User: The target is CAAX protease: MSDAFADVAKMKKIKEDIKNHEGQLVELTLENGRKREKNKIGRLIEVYSSLFIVEYKDEATVPGEIENTYVESYTYSDILTEKTLIHYFD
The starting antibody Fv is: VH: QVQLVQSGAEVKKPGSSVKVSCKASGYTFDYNLIHWVRQAPGQGLEWMGEILLKDGATDYNQRFKGRVTITADESTSTAYMELSSLRSEDTAVYYCARIDVSLGITMDIWGQGTLVTVSS VL: DIVMTQTPLSLSVTPGQPASISCRSSQSLQNVLGKNRLHWYLQKPGQSPQLLIYEASNRASGVPDRFSGSGSGTDFTLKISRVEAEDVGVYYCMQSRRGPFTFGQGTKLEIK

Predicted complex (target, then binder):
């Protein structure tokens, strides 16, 4: 059972850490139950109070083709509950 | 296709509160970020705040000095905006709008608007 | 808060002629990828706003190619190459770079 005061402090720290890494590469891992599904490395491009946004690149499957990019949004609550893990490269 | 359907027009007295609903439908995306924007008669657009339907995270325009409360019910895909301590200058059309992060964080789908009239 | 300033506030245009609307922001709207979080909306009489241009220069789905957007950083322009009667309404720029999100004052377009 989580201490409600400790959760507030953790959330503040999570938001501060993410804000301080705006513009940097981050690694995100989705924890689906006990099984990791995928590690993805993307650029943290925007930080908002309710979510943050990471840009990823799809690998080109044909040499010479332009890589496609896509964005995903993430909640801070998923970081707090460890449904999504974030790692910083600094 | 996403649709945003808002509750009907309301007439309120000064000092009371109003709660406007915005239901998102026709969409299987796991995420809905809903913004609230108002427009007084003959005036421009004013951003009031936002809510993420999945977890209820909010952000507010401080110009409303804590009079606005935005909530959500994820199970019905419905957002609510409550404005308290109503004044005559709160007479406006209130819109909800969805953000599409793939379009550069834009309000691509708008509700039909809800007229709130504040008069004695 | 990022202040958005539109000019002119009103336009009266002969059908078939071009129109140009300026939007300036008090801070750069570029994100870390250099993309401009500046968007243009049209509100036709009696309607909800509709998205015209996103990220300064990209037309939204269904928007005619007579609409174009340009600019970067703090200085942006919406152009209509040939104004038609259906273009009447109020045009707004909006920034989504930083909360609170803010709109320009609006530019009312009329046909003369």
């Amino acid at each position: 059972m989580s201490d409600a005061f400790a959760d507030v402090a953790k959330m503040k720290k999570i938001k501060e850490d993410i804000k301080n890494h705006e513009g940097q590469l981050v690694e995100l891992t989705l924890e689906n139950g006990r099984k990791r599904e995928k590690n993805k490395i993307g650029r943290l491009i925007e930080v908002y109070s309710s979510l943050f946004i990471v840009e990823y690149k799809d690998e080109a499957t044909v040499p010479g083709e332009i890589e496609n990019t896509y964005v995903e949004s993430y909640t801070y609550s998923d970081i707090l509950t460890e449904k999504t893990l974030i790692h910083y490269f600094d | 296709q996403v649709q945003l359907v808002q509750s009907g027009a309301e007439v309120k007295k000064p000092g009371s509160s109003v709660k406007v609903s915005c239901k998102a439908s026709g969409y299987t995306f796991d995420y809905n970020l809903i913004h609230w924007v108002r427009q007084a008669p003959g005036q421009g657009l004013e951003w009031m705040g936002e809510i993420l339907l999945k977890d209820g995270a909010t952000d507010y325009n401080q110009r409303f000095k804590g009079r606005v409360t935005i909530t959500a019910d994820e199970s019905t895909s419905t957002a609510y905006m409550e404005l308290s301590s109503l004044r005559s200058e709160d007479t406006a059309v209130y819109y909800c709008a969805r953000i599409d992060v793939s379009l550069g964080i834009t309000m691509d789908i708008w509700g039909q608007g809800t007229l709130v009239t504040v008069s004695s | 808060d990022i202040v958005m300033t539109q000019t002119p506030l009103s336009l009266s245009v002969t059908p078939g002629q071009p129109a140009s609307i300026s939007c300036r922001s008090s801070q750069s709207l570029q994100n870390v990828l250099g993309k401009n979080r500046l968007h243009w909306y049209l509100q036709k009489p009696g309607q909800s706003p509709q998205l015209l241009i996103y990220e300064a220069s990209n037309r939204a789905s269904g928007v005619p190619d007579r609409f174009s957007g340009s600019g970067s950083g703090t200085d942006f322009t919406l152009k209509i190459s040939r104004v038609e009667a259906e273009d009447v309404g109020v045009y707004y720029c909006m920034q989504s770079r930083r909360g609170p999100f803010t709109f320009g004052q609006g530019t009312k377009l009329e046909i003369k």

Expert: Nothing here is measured; all structures and outcomes are computed predictions.

User: Numbering each chain sequentially, does light-chain G to E at position 99 strengthen the hold on the target?

Expert: Yes, it strengthens predicted binding. The glycine has no lasting contact, whereas glutamate rests against target Y48 and hydrogen-bonds to the backbone and side chain of target S49. Its carboxylate appears well suited to the donors on this loop. This variant becomes the working design.

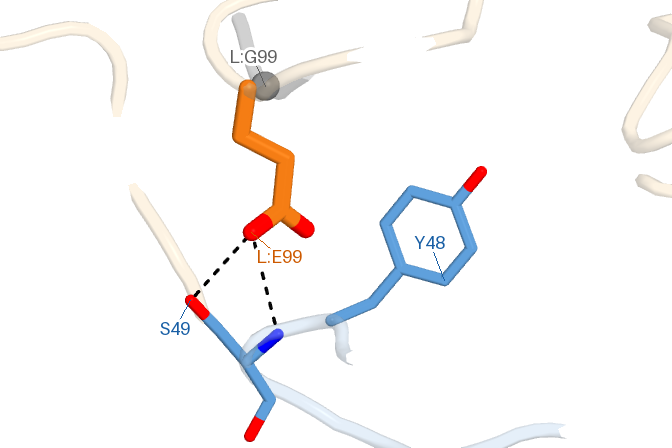
Light-chain G to E at position 99 is shown with target Y48 and S49, the old side chain gray, the new one orange and the target residues blue. Throughout, dashed lines are the polar contacts of just the one model drawn; the text follows the consensus of the predictions, so the two can differ.

User: Is heavy-chain D to T at position 55, with light-chain N to Y at position 31, an improvement?

Expert: No, a large predicted regression. In the working design, heavy-chain D55 touches target S77 and light-chain N31 touches target E46. The variant cannot be placed reliably, so its contacts are unknown, and neither mutation can be blamed alone.

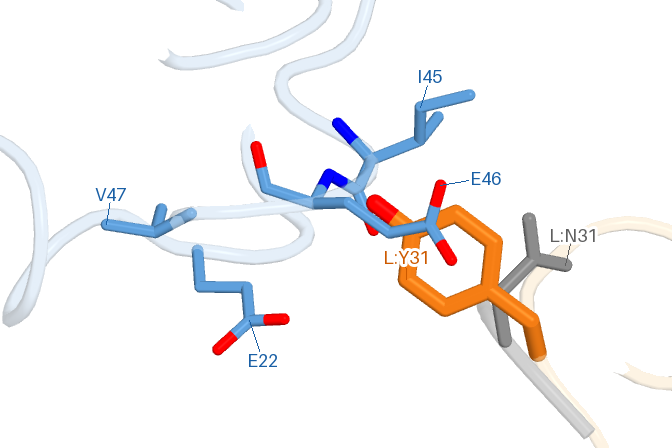
Light-chain N to Y at position 31 is overlaid on the earlier pose, near target E22, I45, E46 and V47.

User: Do heavy-chain L to T at position 33, A to G at position 57 and D to E at position 59, plus light-chain L to W at position 33, make a better binder?

Expert: No, a worse one, as modelled. Beforehand, heavy-chain L33, A57 and D59 lie along the target loop from S49 to L51, and light-chain L33 meets target I45 and E55. No dependable pose emerges afterward to explain the loss.

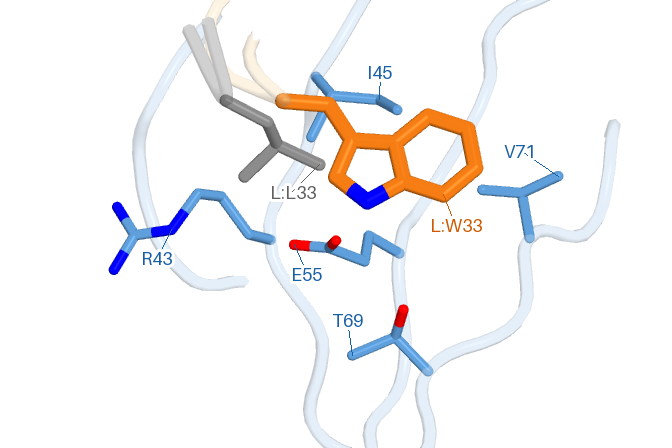
Light-chain L to W at position 33 appears with target R43, I45 and E55.

User: Does binding rise after heavy-chain D to Y at position 55 alone?

Expert: No, it is predicted to fall sharply. The aspartate sits against S77 in a target helix, while the tyrosine variant's placement is uncertain. A small acidic side chain may fit best here, which would also agree with the earlier threonine result.

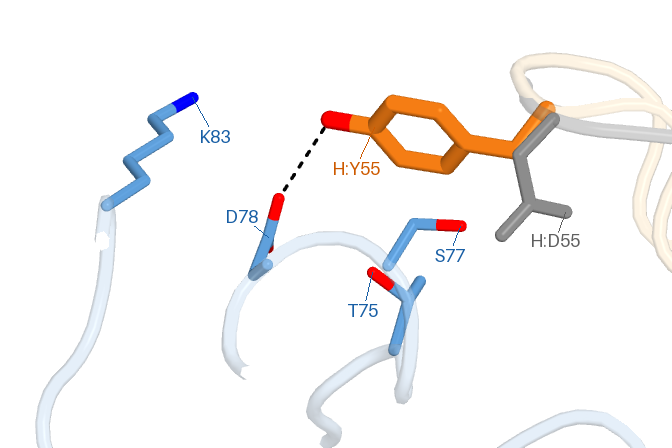
Heavy-chain D to Y at position 55 appears with target T75, S77, D78 and K83.

User: Do light-chain R to Q at position 97 and E to Y at position 99 weaken or strengthen the grip?

Expert: They weaken it in the prediction. Glutamine gives up the salt bridge to target E22. Tyrosine still reaches target Y48 and the S49 backbone but loses the hydrogen bond to the serine side chain. The pose also shifts, rearranging contacts in both chains, so those polar losses may be only part of the cause.

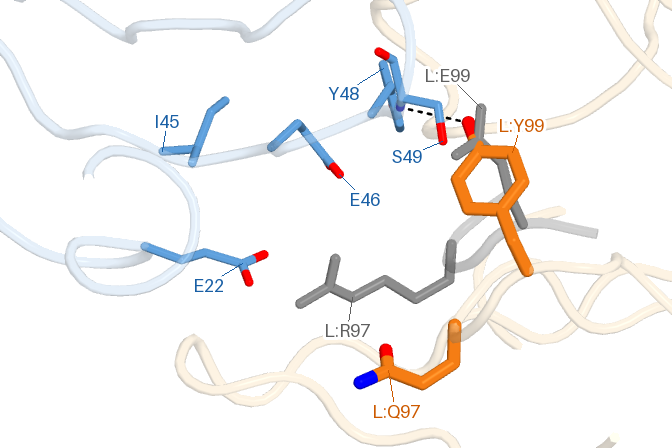
Light-chain R to Q at position 97 and E to Y at position 99 appear with target E22, Y48 and S49.

User: Would light-chain L to R at position 33 and E to S at position 99 make binding worse or better?

Expert: Worse, by prediction. This step replaces the leucine lying against target I45 and E55 and the glutamate bonded to target S49. Serine may be too short to substitute, but there is no trustworthy pose to confirm that.

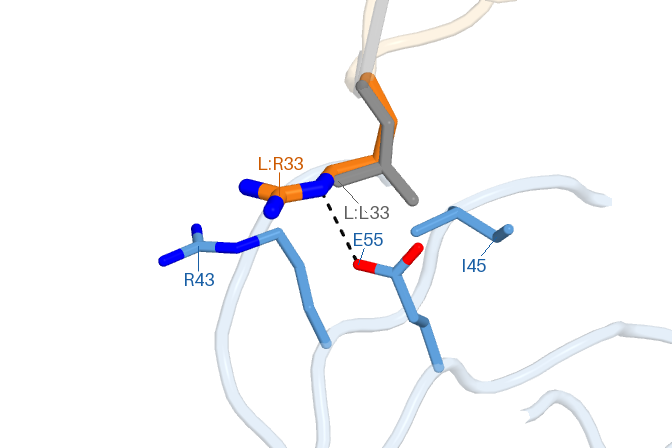
Light-chain L to R at position 33 appears with target R43, I45 and E55.

User: Do heavy-chain I to M at position 105 and light-chain R to L at position 37 strengthen the hold?

Expert: Yes, predicted binding strengthens greatly, and both join the working design. Methionine keeps isoleucine's contacts with target Y48 and I53 and adds L51, perhaps because its flexible chain follows this hydrophobic patch. Leucine still touches target E46, without arginine's salt bridge.

Elsewhere, heavy-chain Y31 gains contact with target T75 and D78, heavy-chain E50 gains a hydrogen bond to target S49, and light-chain R98 loses its salt bridge to target E22. Neither mutation can take sole credit.

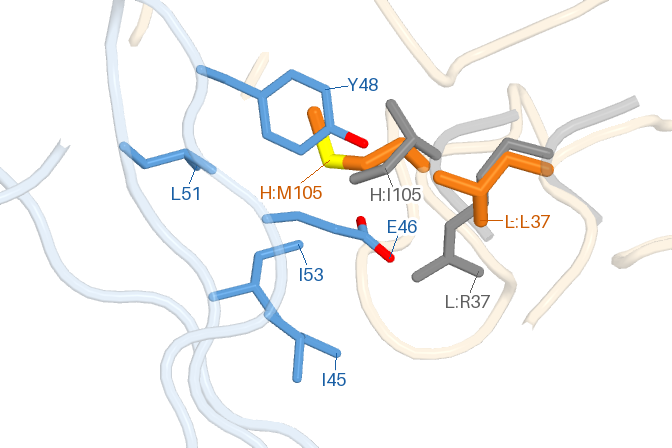
Heavy-chain I to M at position 105 and light-chain R to L at position 37 appear with target E46, Y48, L51 and I53.

User: Are light-chain L to Y at position 33 and E to Y at position 99 an improvement?

Expert: No, a large computed regression. Bulky rings replace the leucine beside target I45 and E55 and the glutamate bonded to target S49. Crowding is plausible, but the new arrangement is too uncertain to tell.

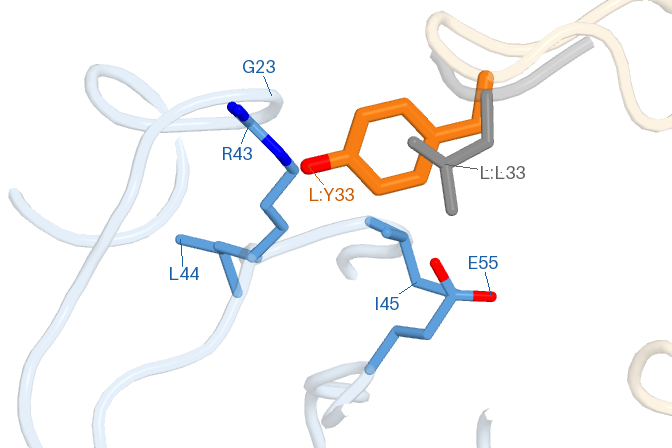
Light-chain L to Y at position 33 appears with target R43, I45 and E55.

User: Does heavy-chain T to N at position 58, with light-chain L to R at position 33, L to V at position 37 and R to I at position 97, make a better binder?

Expert: No, a far worse one is predicted. Heavy-chain T58 only grazes target S50, while light-chain L33 and L37 cover target I45, E55 and E46. Isoleucine cannot reproduce light-chain R97's salt bridge to target E22, though without a reliable pose the cause stays open.

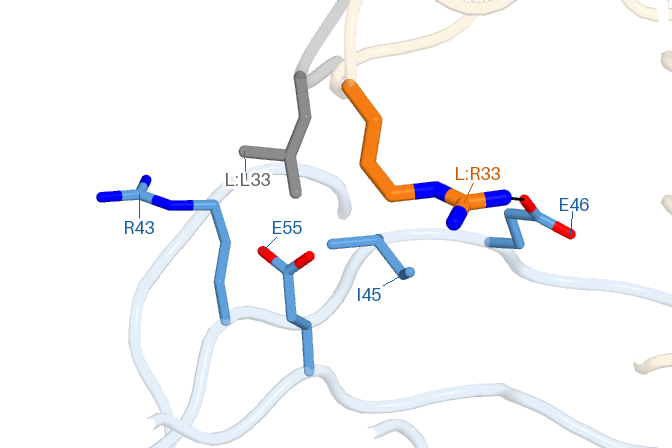
Light-chain L to R at position 33 appears with target R43, I45, E46 and E55.

User: Does binding rise after heavy-chain Y to N at position 31, with light-chain L to V at position 33, K to R at position 35 and N to S at position 36?

Expert: Yes, predicted binding rises, and all four enter the working design. Heavy-chain N31 stays against target T75 and trades tyrosine's hydrogen bond to D78 for bonds to the backbone and side chain of S73. A short amide seems to suit that target strand.

Light-chain V33 keeps target I45 but leaves E55, with which light-chain R35 preserves the salt bridge. Light-chain position 36 has no persistent contact either way, and heavy-chain M105 loses target I53. The individual contributions cannot be separated.

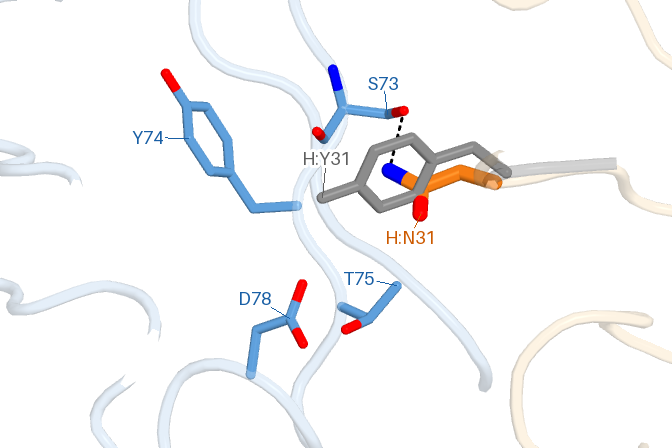
Heavy-chain Y to N at position 31 appears with target S73, Y74, T75 and D78.

User: Do heavy-chain E to H at position 50 and A to Y at position 57, with light-chain L to Y at position 37 and R to Q at position 97, weaken or strengthen the grip?

Expert: They greatly weaken the modelled grip. Heavy-chain Y57 adds hydrogen bonds to target K15 and S49, and light-chain Y37 still meets target E46. However, heavy-chain H50 lacks the bond to target S49, light-chain Q97 lacks the salt bridge to target E22, and heavy-chain D55 no longer rests against target S77. Those losses may outweigh the additions.

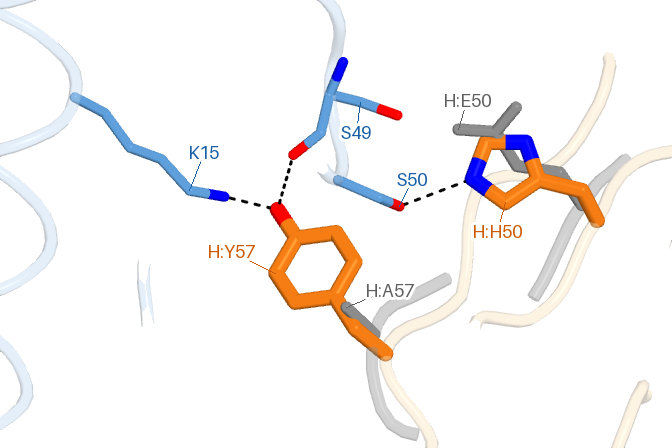
Heavy-chain E to H at position 50 and A to Y at position 57 appear with target K15, S49 and S50.

User: Would heavy-chain M to I at position 105 and light-chain F to Y at position 101 make binding worse or better?

Expert: Much worse, by prediction. Both positions still touch target Y48, but isoleucine meets target I53 instead of L51, and heavy-chain E50 loses its bond to target S49. This fits a preference for methionine, although tyrosine's added hydroxyl could also be responsible.

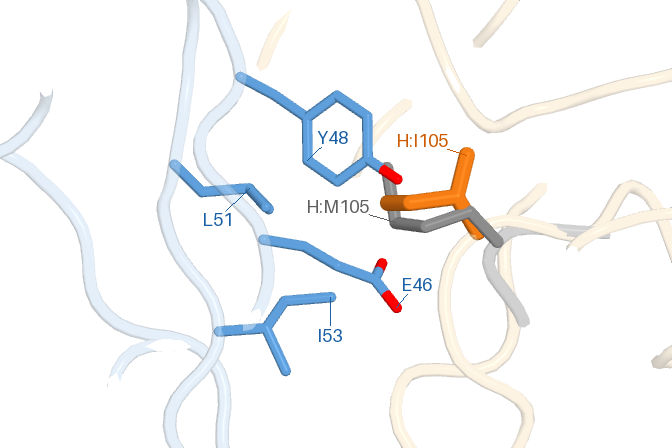
Heavy-chain M to I at position 105 appears with target Y48, L51 and I53.

User: Does light-chain V to Y at position 33 strengthen the hold?

Expert: No, predicted binding gets much weaker. Valine touches only target I45, while tyrosine also reaches R43 and E55, so the contacts alone do not explain the drop. Every variant with W, R or Y here fares worse, suggesting a preference for a compact aliphatic side chain.

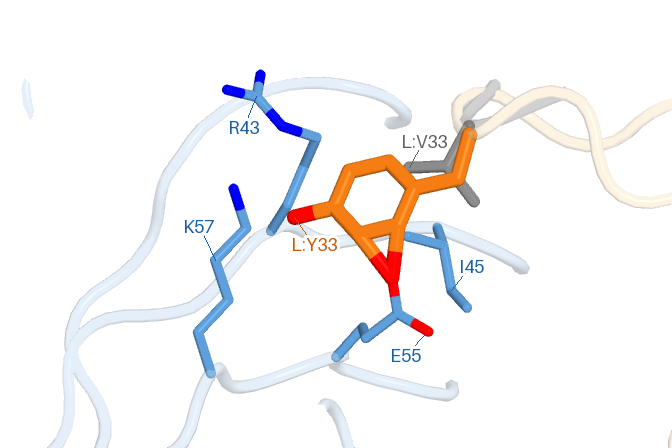
Light-chain V to Y at position 33 appears with target R43, I45, E55 and K57.

User: Are heavy-chain L to F at position 53 and A to T at position 57 an improvement?

Expert: No, predicted binding is about the same, so neither is kept. Heavy-chain position 53 has no stable contact before or after. Threonine sits more fully against target S50 than alanine does, with no evident benefit.

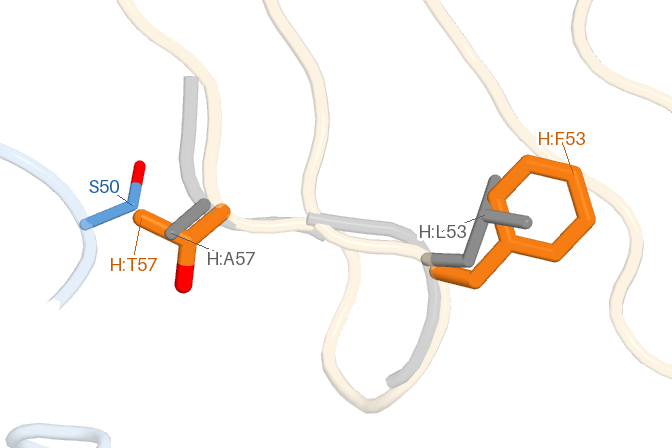
Heavy-chain L to F at position 53 and A to T at position 57 appear with target S50.

User: Does heavy-chain E to Q at position 50 make a better binder?

Expert: No, it is essentially no different as modelled, and the working design keeps glutamate. Glutamine retains the hydrogen bond to target S49 and drops the one to S50, while light-chain V32 picks up target E22. The negative charge therefore seems dispensable here.

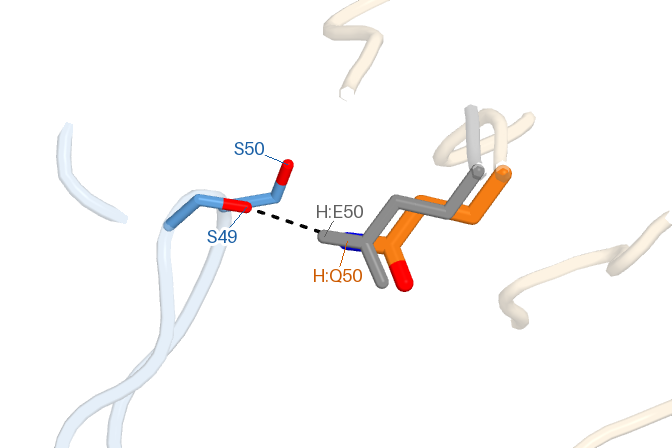
Heavy-chain E to Q at position 50 appears with target S49 and S50.

User: Does binding rise after light-chain E to K at position 99?

Expert: No, computed binding falls steeply. Lysine still leans on target Y48, and heavy-chain M105 regains target I53, but the hydrogen bonds from this position to target S49 disappear. Lysine's charged amine cannot accept them, which probably explains much of the loss.

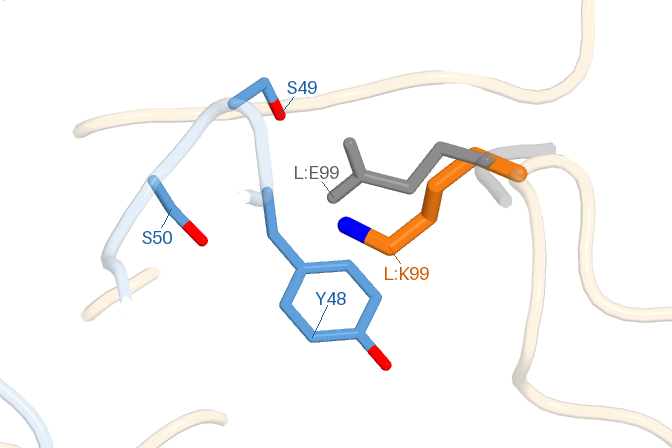
Light-chain E to K at position 99 appears with target Y48, S49 and S50.

User: Does light-chain N to Y at position 31 weaken or strengthen the grip?

Expert: It weakens the predicted grip severely. The ring lies against target I45 and E46 but lacks asparagine's hydrogen bond to E46. Other contacts come and go, with heavy-chain E50 losing its bond to target S49. The extra bulk may disturb the wider fit.

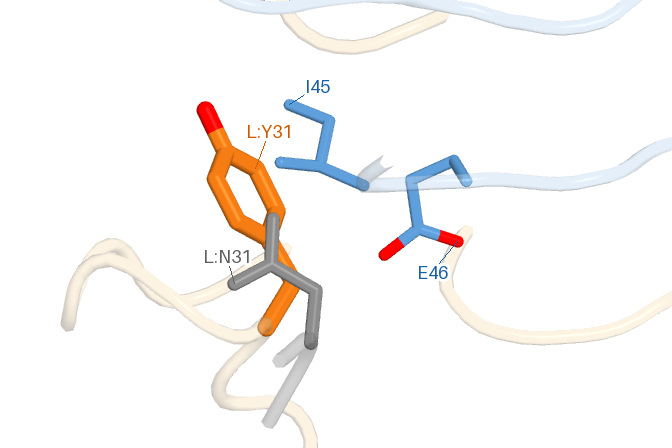
Light-chain N to Y at position 31 appears with target I45 and E46.

User: Which design is best overall, and what does this target want?

Expert: The best is the working design from step ten, predicted to bind far better than the start, with a confidently modelled interface: VH: QVQLVQSGAEVKKPGSSVKVSCKASGYTFDNNLIHWVRQAPGQGLEWMGEILLKDGATDYNQRFKGRVTITADESTSTAYMELSSLRSEDTAVYYCARIDVSLGMTMDIWGQGTLVTVSS VL: DIVMTQTPLSLSVTPGQPASISCRSSQSLQNVVGRSLLHWYLQKPGQSPQLLIYEASNRASGVPDRFSGSGSGTDFTLKISRVEAEDVGVYYCMQSRREPFTFGQGTKLEIK

It carries forward heavy-chain N31 and M105 and light-chain V33, R35, S36, L37 and E99.

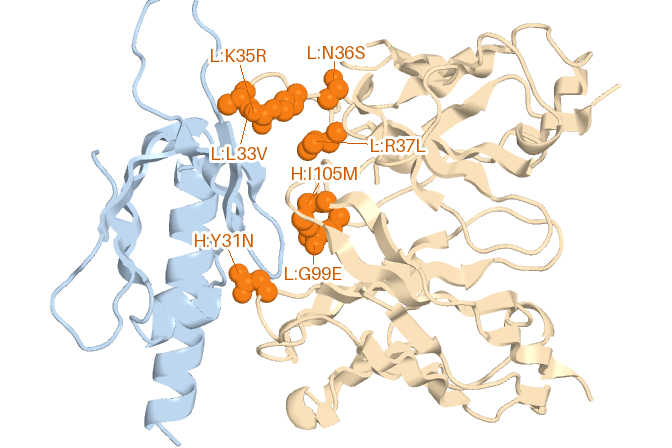
The whole complex shows the target in pale blue and the binder in pale orange, with side chains that differ from the start as orange spheres.

The predictions favor close engagement of the target loop from Y48 to L51. The clearest preference is light-chain E99, an acceptor long enough to reach target S49. Heavy-chain position 50 can bond to that serine with either E or Q, while heavy-chain M105 and light-chain F101 supply nonpolar contact with target Y48.

Around that loop, the favored design has short polar residues: light-chain N31 at target E46, heavy-chain D55 at target S77 and heavy-chain N31 at target S73. Aliphatic light-chain V33 and L37 cover target I45 and E46. Positive light-chain R35 and R97 and heavy-chain K54 pair with target E55, E22 and D78, respectively. Many of these assignments rest on grouped mutations or on contacts alone.

The predictions argue against tyrosine at heavy-chain position 55 and light-chain positions 31 and 33, against lysine at light-chain position 99 and, less directly, against removing the charge of light-chain R97. They favor preserving well-placed hydrogen bonds over adding bulk to touch more of the target.